The starting design was a nanobody set against a phosphoesterase, which it contacted mainly through CDR2 and CDR3.

Target sequence: MKIGIISDSHDNIEAIDRAVELLNKEYVQLTIHLGDIVSPFCFDYFRRLKSDFIGIFGNNDGEVLFLQQKSEGKLFKPPYEIEIEGKDFILMHEPFGINKLANEYDYVLYGHLHRIDIRQTQKGMIINPGELCGCLTKRRTMAILDTAKNTVKLMDV

Starting nanobody: QVQLVETGGGLVQAGGSLRLSCAASGNSISRYMLGWYRQAPGKQRELVAAITRKRITFYADSVQGRFTISRDNAKNAVYLQMNSLTPEDTAVYFCNALRLTFRGGLIIEDYWGQGTQVTVSS

A model of the two together, with the target as the first chain:
């Protein structure tokens, strides 16, 4: 199963638009946003995803009620766990206890640091897709996780 | 379907303790992430504590070290032990059970109790 993983989009509409295009071309079944969307208007673009969408709030996501409405209830407060096709995921924005969580979860996903972190674990992977916005590093990135192969494709956006 | 009923709220003096209980019915809580939230008058509902299916716990900064969440899957219940209470802890406390699964589609199960009042007097 292919899962799109994005984080820290920070109102970069051009990056969001391009990411949606790439995610649709990859035929991902689910897109996970790890927080810091910021403006609810970004959902005018995320709505073009052909996949299902879920996300978590980041530390800069201040318009909680409007973001909830625009996402149709698909944004959750971290930390948040999800079972995807029998695999256990934990989603965070700010990382906490990443290495300990990797003992209990197949996939540990986090954002916030604007830094790529892709590591194999005994049960699966630790994944930070980097920043979609490119605002701190000048590199716009996202990740595509293949749970069947236990692999990550890091993509420039 | 999961129905949640909170008990254990009440009036307590500052520095005191309370233990909230949340009884679940209709389905087992074993596959749910469980949480306690609170809402003071005129404020938004906020997370107080959460406990995962794997018993990993998370706490709001304002309650860290004073409150303890636990779950008893056999009794179908979740608890909040509240120690060293202050007037700022006064709120309606809500129990939550949340399960998100993806199996050929996204399934969200999000259940709330009706709440129990906690009042901490000076």
């Amino acid at each position: 199963m292919k899962i799109g993983i994005i984080s820290d989009s920070h109102d970069n509409i051009e990056a969001i638009d391009r990411a949606v295009e790439l995610l649709n071309k990859e035929y991902v079944q689910l897109t996970i946003h790890l927080g810091d969307i910021v403006s609810p208007f970004c959902f005018d673009y995320f709505r073009r995803l052909k996949s299902d969408f879920i996300g978590i709030f980041g530390n800069n996501d201040g318009e909680v009620l409007f973001l909830q409405q625009k996402s149709e209830g698909k944004l959750f407060k971290p930390p948040y766990e999800i079972e995807i096709e029998g695999k256990d995921f934990i989603l965070m924005h700010e990382p906490f206890g990443i290495n300990k969580l990797a003992n209990e979860y197949d996939y540990v996903l986090y954002g916030h640091l604007h830094r790529i972190d892709i590591r194999q674990t005994q049960k699966g992977m630790i994944i930070n897709p980097g920043e979609l916005c490119g605002c701190l590093t000048k590199r716009r990135t996202m990740a595509i996780l293949d749970t069947a192969k236990n692999t990550v494709k890091l993509m420039d956006v | 379907q999961v129905q949640l009923v909170e008990t254990g709220g009440g009036l307590v003096q500052a520095g005191g303790s309370l233990r909230l209980s949340c009884a679940a019915s209709g389905n087992s809580i074993s596959r749910y992430m469980l949480g306690w939230y609170r809402q003071a008058p005129g404020k938004q509902r906020e997370l107080v504590a959460a406990i995962t299916r794997k018993r990993i716990t998370f706490y709001a900064d304002s309650v860290q070290g004073r409150f303890t969440i636990s779950r008893d899957n056999a009794k179908n219940a979740v608890y909040l032990q509240m120690n060293s209470l202050t007037p700022e802890d006064t709120a309606v406390y809500f129990c939550n059970a949340l399960r998100l699964t993806f199996r050929g589609g996204l399934i969200i199960e999000d259940y709330w109790g009706q709440g129990t009042q906690v009042t901490v007097s000076s």

Numbering is sequential along each chain and follows no antibody scheme. The CDR3 backbone hydrogen-bonded to target Glu83 and Glu85, with binder Leu100 and Phe102 resting on largely nonpolar patches. In CDR2, Arg53 and Lys54 formed salt bridges with target Asp88. Nothing was measured experimentally, and all structures and binding effects are model predictions.

## Round 1

Histidine in place of both Met33 and Thr52, with tyrosine in place of Lys54, reduced predicted binding. New hydrogen bonds reached the target backbone at Pro79 and Glu104, but perhaps could not offset losing the salt bridge from Lys54 to target Asp88.

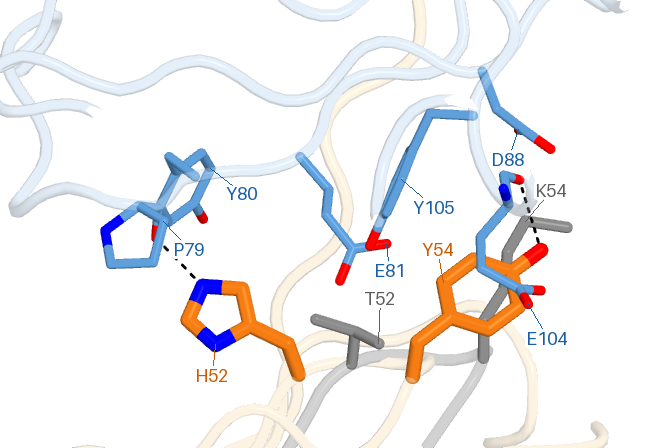
Tyrosine for Lys54 and histidine for Thr52 near target Pro79 and Asp88, with old side chains gray, new ones orange and target residues blue. Dashes in these pictures mark polar contacts in a single prediction; the discussion ignores those that don't recur across predictions.

## Round 2

Arginine in place of Lys54, tryptophan in place of Phe58 and isoleucine in place of Leu100 left predicted binding essentially unchanged. These conservative replacements preserved the salt bridge to target Asp88 and most of the packing. They were not kept.

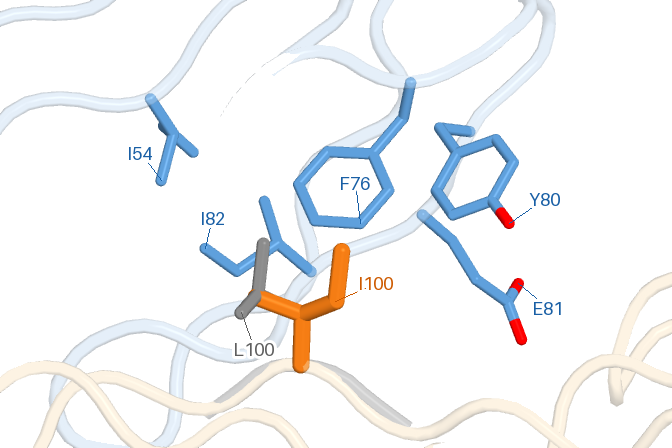
Isoleucine for Leu100 near target Ile54, Phe76 and Tyr80.

## Round 3

With leucine in place of Met33, lysine in place of Arg53 and histidine in place of Arg103, predicted binding improved. Lys53 paired with target Glu83 instead of Glu81 and still reached Asp88, while His103 gave up target Glu83 to hydrogen-bond with Glu85. This arrangement may have suited the acidic surface better, and all three replacements were carried forward.

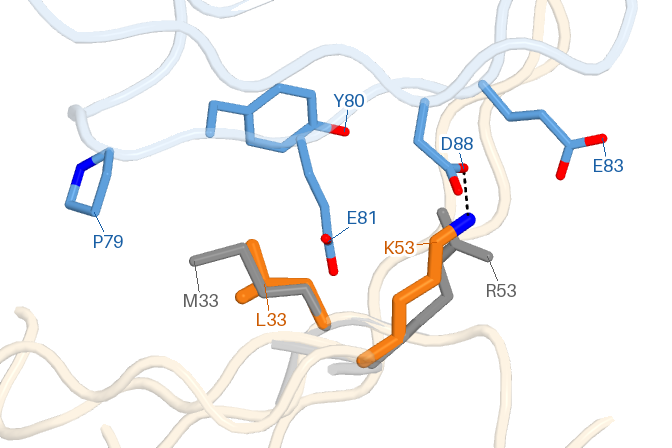
Lysine for Arg53 and leucine for Met33 near target Tyr80, Glu83 and Asp88.

## Round 4

Histidine in place of Tyr32, arginine in place of Phe102 and glutamine in place of His103 made predicted binding much weaker than in the best design so far. Arg102 gained a salt bridge to target Asp52 but lost the ring's packing against Gln29 and Leu30, probably a poor exchange. Gln103 also lacked the hydrogen bond to target Glu85.

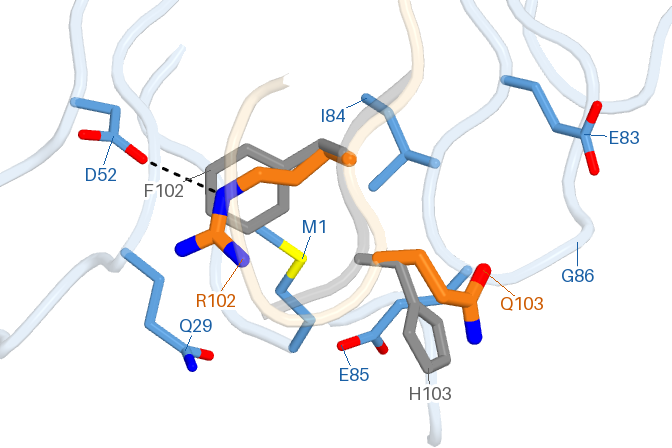
Arginine for Phe102 and glutamine for His103 near target Asp52 and Glu85.

## Round 5

Threonine in place of Ile56 and isoleucine in place of Thr101 weakened predicted binding. Thr56 added a hydrogen bond to target Glu104, but may have offered target Leu101 too little nonpolar surface. Binder position 101 stayed peripheral.

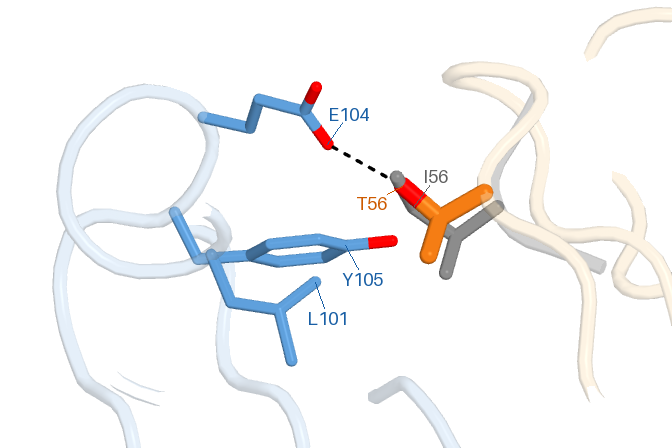
Threonine for Ile56 near target Leu101 and Glu104.

## Round 6

Tyrosine in place of Leu33 and glutamine in place of Phe102 sharply reduced predicted binding. Leu33 had rested on target Tyr80, and Phe102 on the patch around target Leu30. The variant could not be placed reliably, so its contacts are unknown.

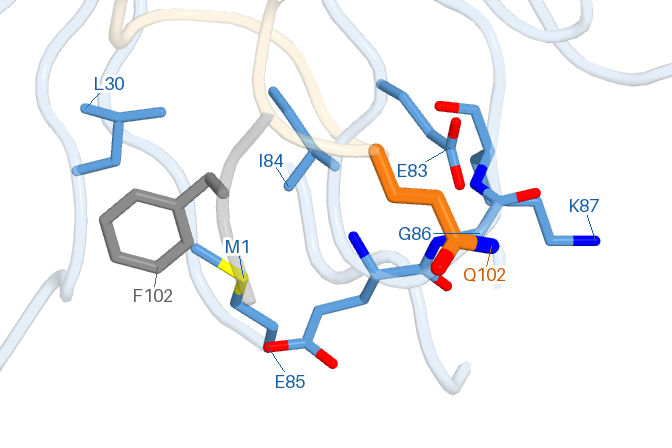
Glutamine for Phe102, overlaid on the earlier design's pose near target Met1, Leu30 and Ile84.

## Round 7

With serine in place of Thr101, glutamate in place of Phe102 and isoleucine in place of Leu106, predicted binding was far weaker. No dependable pose emerged, though a carboxylate would plausibly fit badly where the ring had met target Leu30 and Asp52.

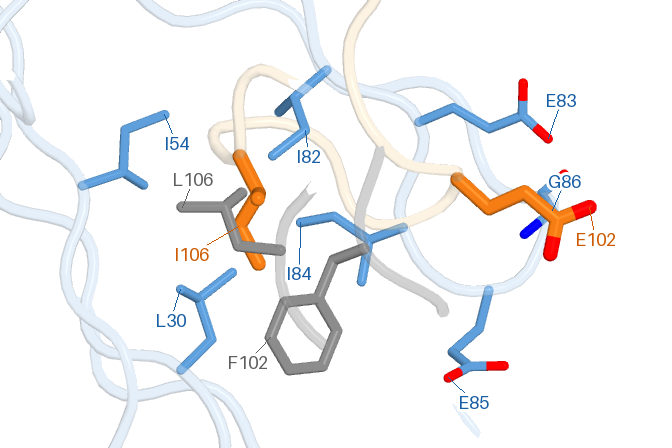
Glutamate for Phe102 and isoleucine for Leu106, overlaid on the earlier design's pose near target Leu30 and Ile54.

## Round 8

Phenylalanine in place of Tyr32 and threonine in place of Leu100 strengthened predicted binding, and both were kept. Thr100 lost contact with target Ile54 and Phe76 but hydrogen-bonded to Tyr80, while binder position 32 still only grazed target Glu81. The new bond may explain the gain, although neither replacement was tried alone.

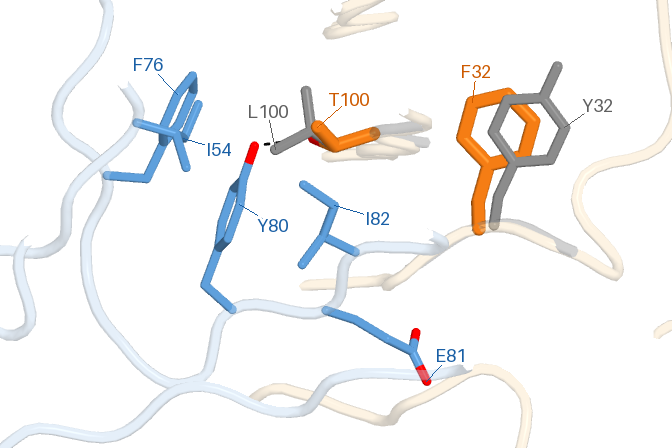
Threonine for Leu100 and phenylalanine for Tyr32 near target Tyr80 and Glu81.

## Round 9

Leucine in place of Arg99, aspartate in place of Gly104 and arginine in place of Ile107 made little difference to predicted binding and were dropped. Position 104 lost its backbone hydrogen bond to target Glu85, and the other two had little contact to lose.

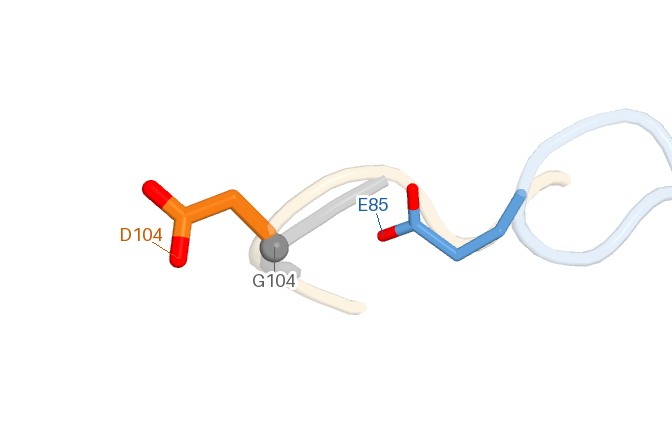
Aspartate for Gly104 near target Glu85.

## Round 10

Valine in place of Phe58, isoleucine in place of Thr100 and leucine in place of Phe102 greatly reduced predicted binding. Val58 no longer reached target Leu101, Ile100 lacked the hydrogen bond to target Tyr80, and Leu102 missed target Gln29 and Asp52. Nonpolar character alone was apparently not enough.

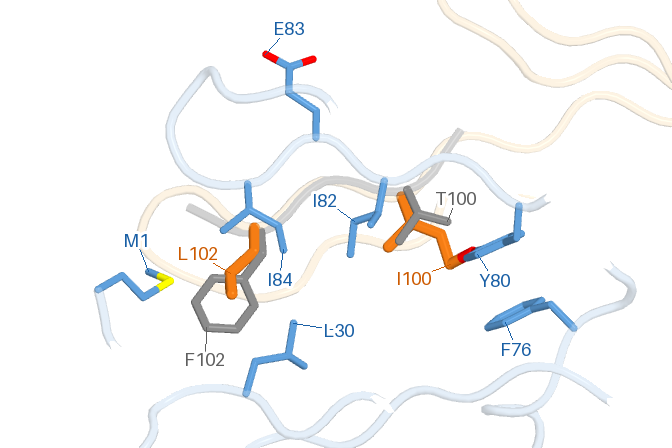
Leucine for Phe102 and isoleucine for Thr100 near target Leu30, Tyr80 and Ile84.

## Round 11

Aspartate in place of Phe32, isoleucine in place of Arg99 and valine in place of Leu106 left predicted binding much weaker. The shorter Val106 touched target Ile54 instead of Lys74. The other replacements made the binder more negative near target Glu81 and Glu83, which may also have hurt.

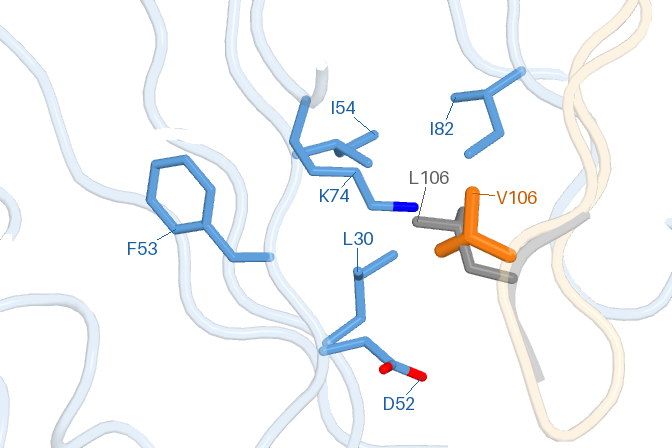
Valine for Leu106 near target Asp52, Ile54 and Lys74.

## Round 12

Proline in place of Thr57, arginine in place of Ile107 and asparagine in place of Asp110 improved predicted binding, and all three entered the best design so far. The contacts do not explain why. Before and after, position 110 only brushed target Phe76, and the others had no lasting contact.

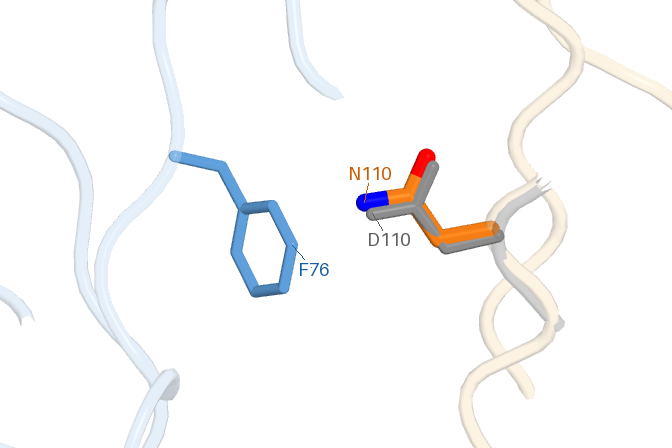
Asparagine for Asp110 near target Phe76.

## Round 13

With leucine in place of Thr52, aspartate in place of Phe102 and phenylalanine in place of Gly105, predicted binding was greatly reduced. Asp102 lost target Gln29 and Leu30 and sat close to target Asp52, which probably repelled it. Binder Leu52 packed more widely but could not hydrogen-bond to target Tyr105.

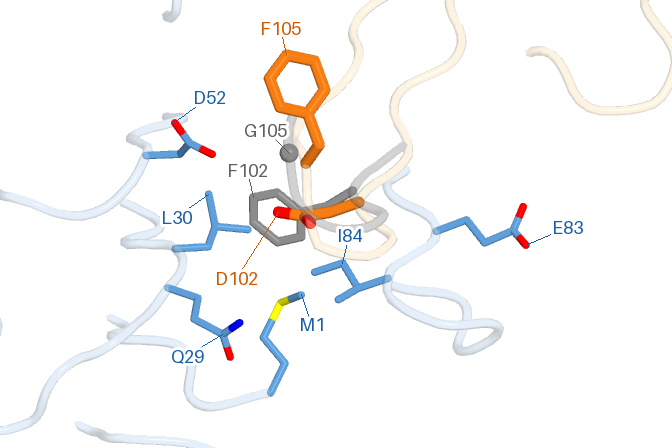
Aspartate for Phe102 and phenylalanine for Gly105 near target Leu30 and Asp52.

## Round 14

Arginine in place of Thr100 and valine in place of Leu106 weakened predicted binding severely. Arg100 kept threonine's contacts, though its bulk and charge may have suited target Tyr80 and Ile82 poorly. Val106 traded target Asp52 and Lys74 for Ile54, and some packing elsewhere was lost.

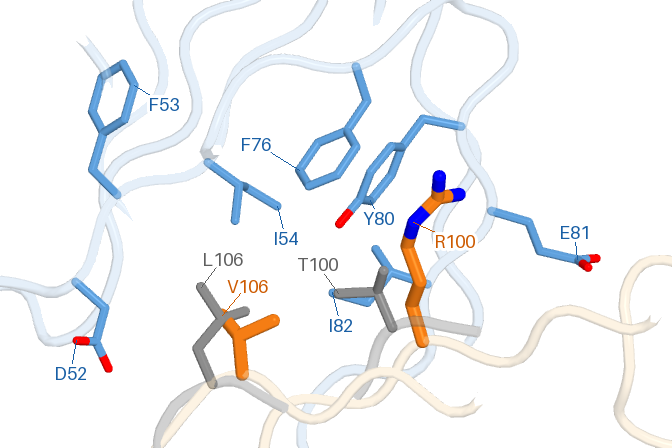
Arginine for Thr100 and valine for Leu106 near target Ile54, Tyr80 and Ile82.

## Round 15

Proline in place of Lys53 and tyrosine in place of Phe58 gave weaker predicted binding. Proline, which has neither a charge nor a backbone NH, lost the salt bridge to target Asp88 and the hydrogen bond to Glu81. The more polar Tyr58 lost target Ile90 and Leu101, so either replacement could be responsible.

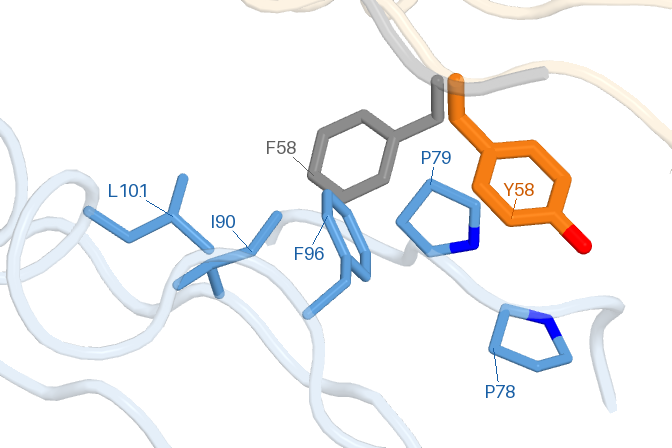
Tyrosine for Phe58 near target Pro79, Ile90, Phe96 and Leu101.

## Round 16

With serine in place of Thr101 and arginine in place of His103, predicted binding held about level, and neither was kept. Arg103 exchanged packing against target Glu85 for a salt bridge to Glu83, seemingly an even trade. Ser101 remained at the fringe.

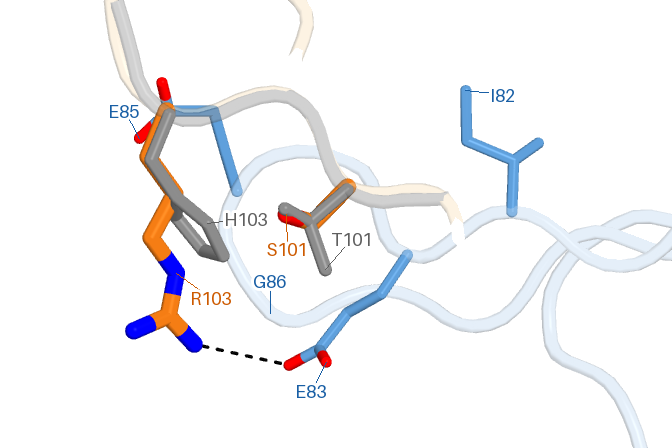
Arginine for His103 and serine for Thr101 near target Glu83 and Glu85.

## Round 17

Arginine in place of both Lys53 and Phe102, with tyrosine in place of Leu106, made predicted binding far weaker. Salt bridges were gained to target Glu83 and Asp52, but Arg102 lost target Gln29 and Leu30, and Tyr106 lost target Lys74. The added charge pairs apparently could not replace that packing.

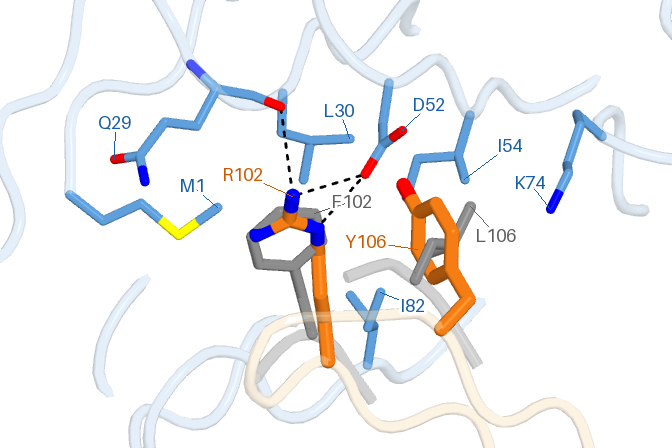
Arginine for Phe102 and tyrosine for Leu106 near target Leu30, Asp52 and Lys74.

## The resulting design

The best design overall came from round 12, with a confidently modelled interface and far stronger predicted binding than the start. It carried Leu33, Lys53 and His103 from round 3, Phe32 and Thr100 from round 8, and Pro57, Arg107 and Asn110 from round 12.

Final nanobody: QVQLVETGGGLVQAGGSLRLSCAASGNSISRFLLGWYRQAPGKQRELVAAITKKRIPFYADSVQGRFTISRDNAKNAVYLQMNSLTPEDTAVYFCNALRTTFHGGLRIENYWGQGTQVTVSS

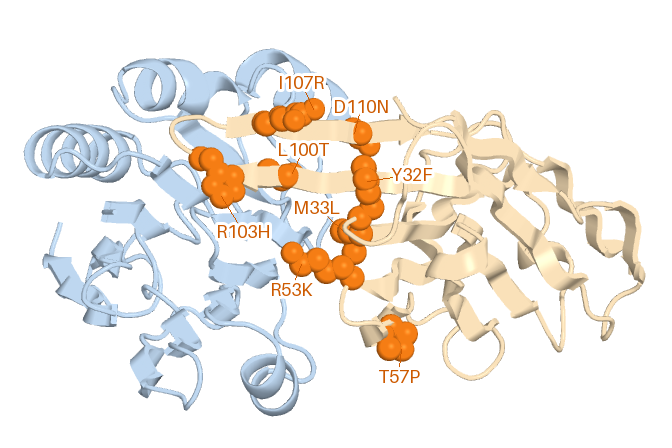
The whole final complex, with the target pale blue, the binder pale orange and side chains that differ from the start as orange spheres.

The predictions favor a CDR3 that pairs its backbone with target Glu83 and Glu85 and lays Phe102 across target Met1, Gln29, Leu30, Asp52 and Ile84. They also favor a small hydrogen-bonding side chain at binder position 100, facing target Tyr80, and a leucine at 106 that reaches target Lys74. Every variant that replaced Phe102 or Leu106 had much weaker predicted binding, although each carried other replacements too.

In CDR2, they favor positive side chains at 53 and 54 beside target Asp88, Thr52 hydrogen-bonded to target Tyr105, and nonpolar Ile56 and Phe58 against target Leu101. Binder position 103 appears to accept histidine or arginine. The predictions argue against charged, polar or smaller residues at binder position 102, even when a salt bridge results, and against shortening Leu106 or removing the positive charges at 53 and 54.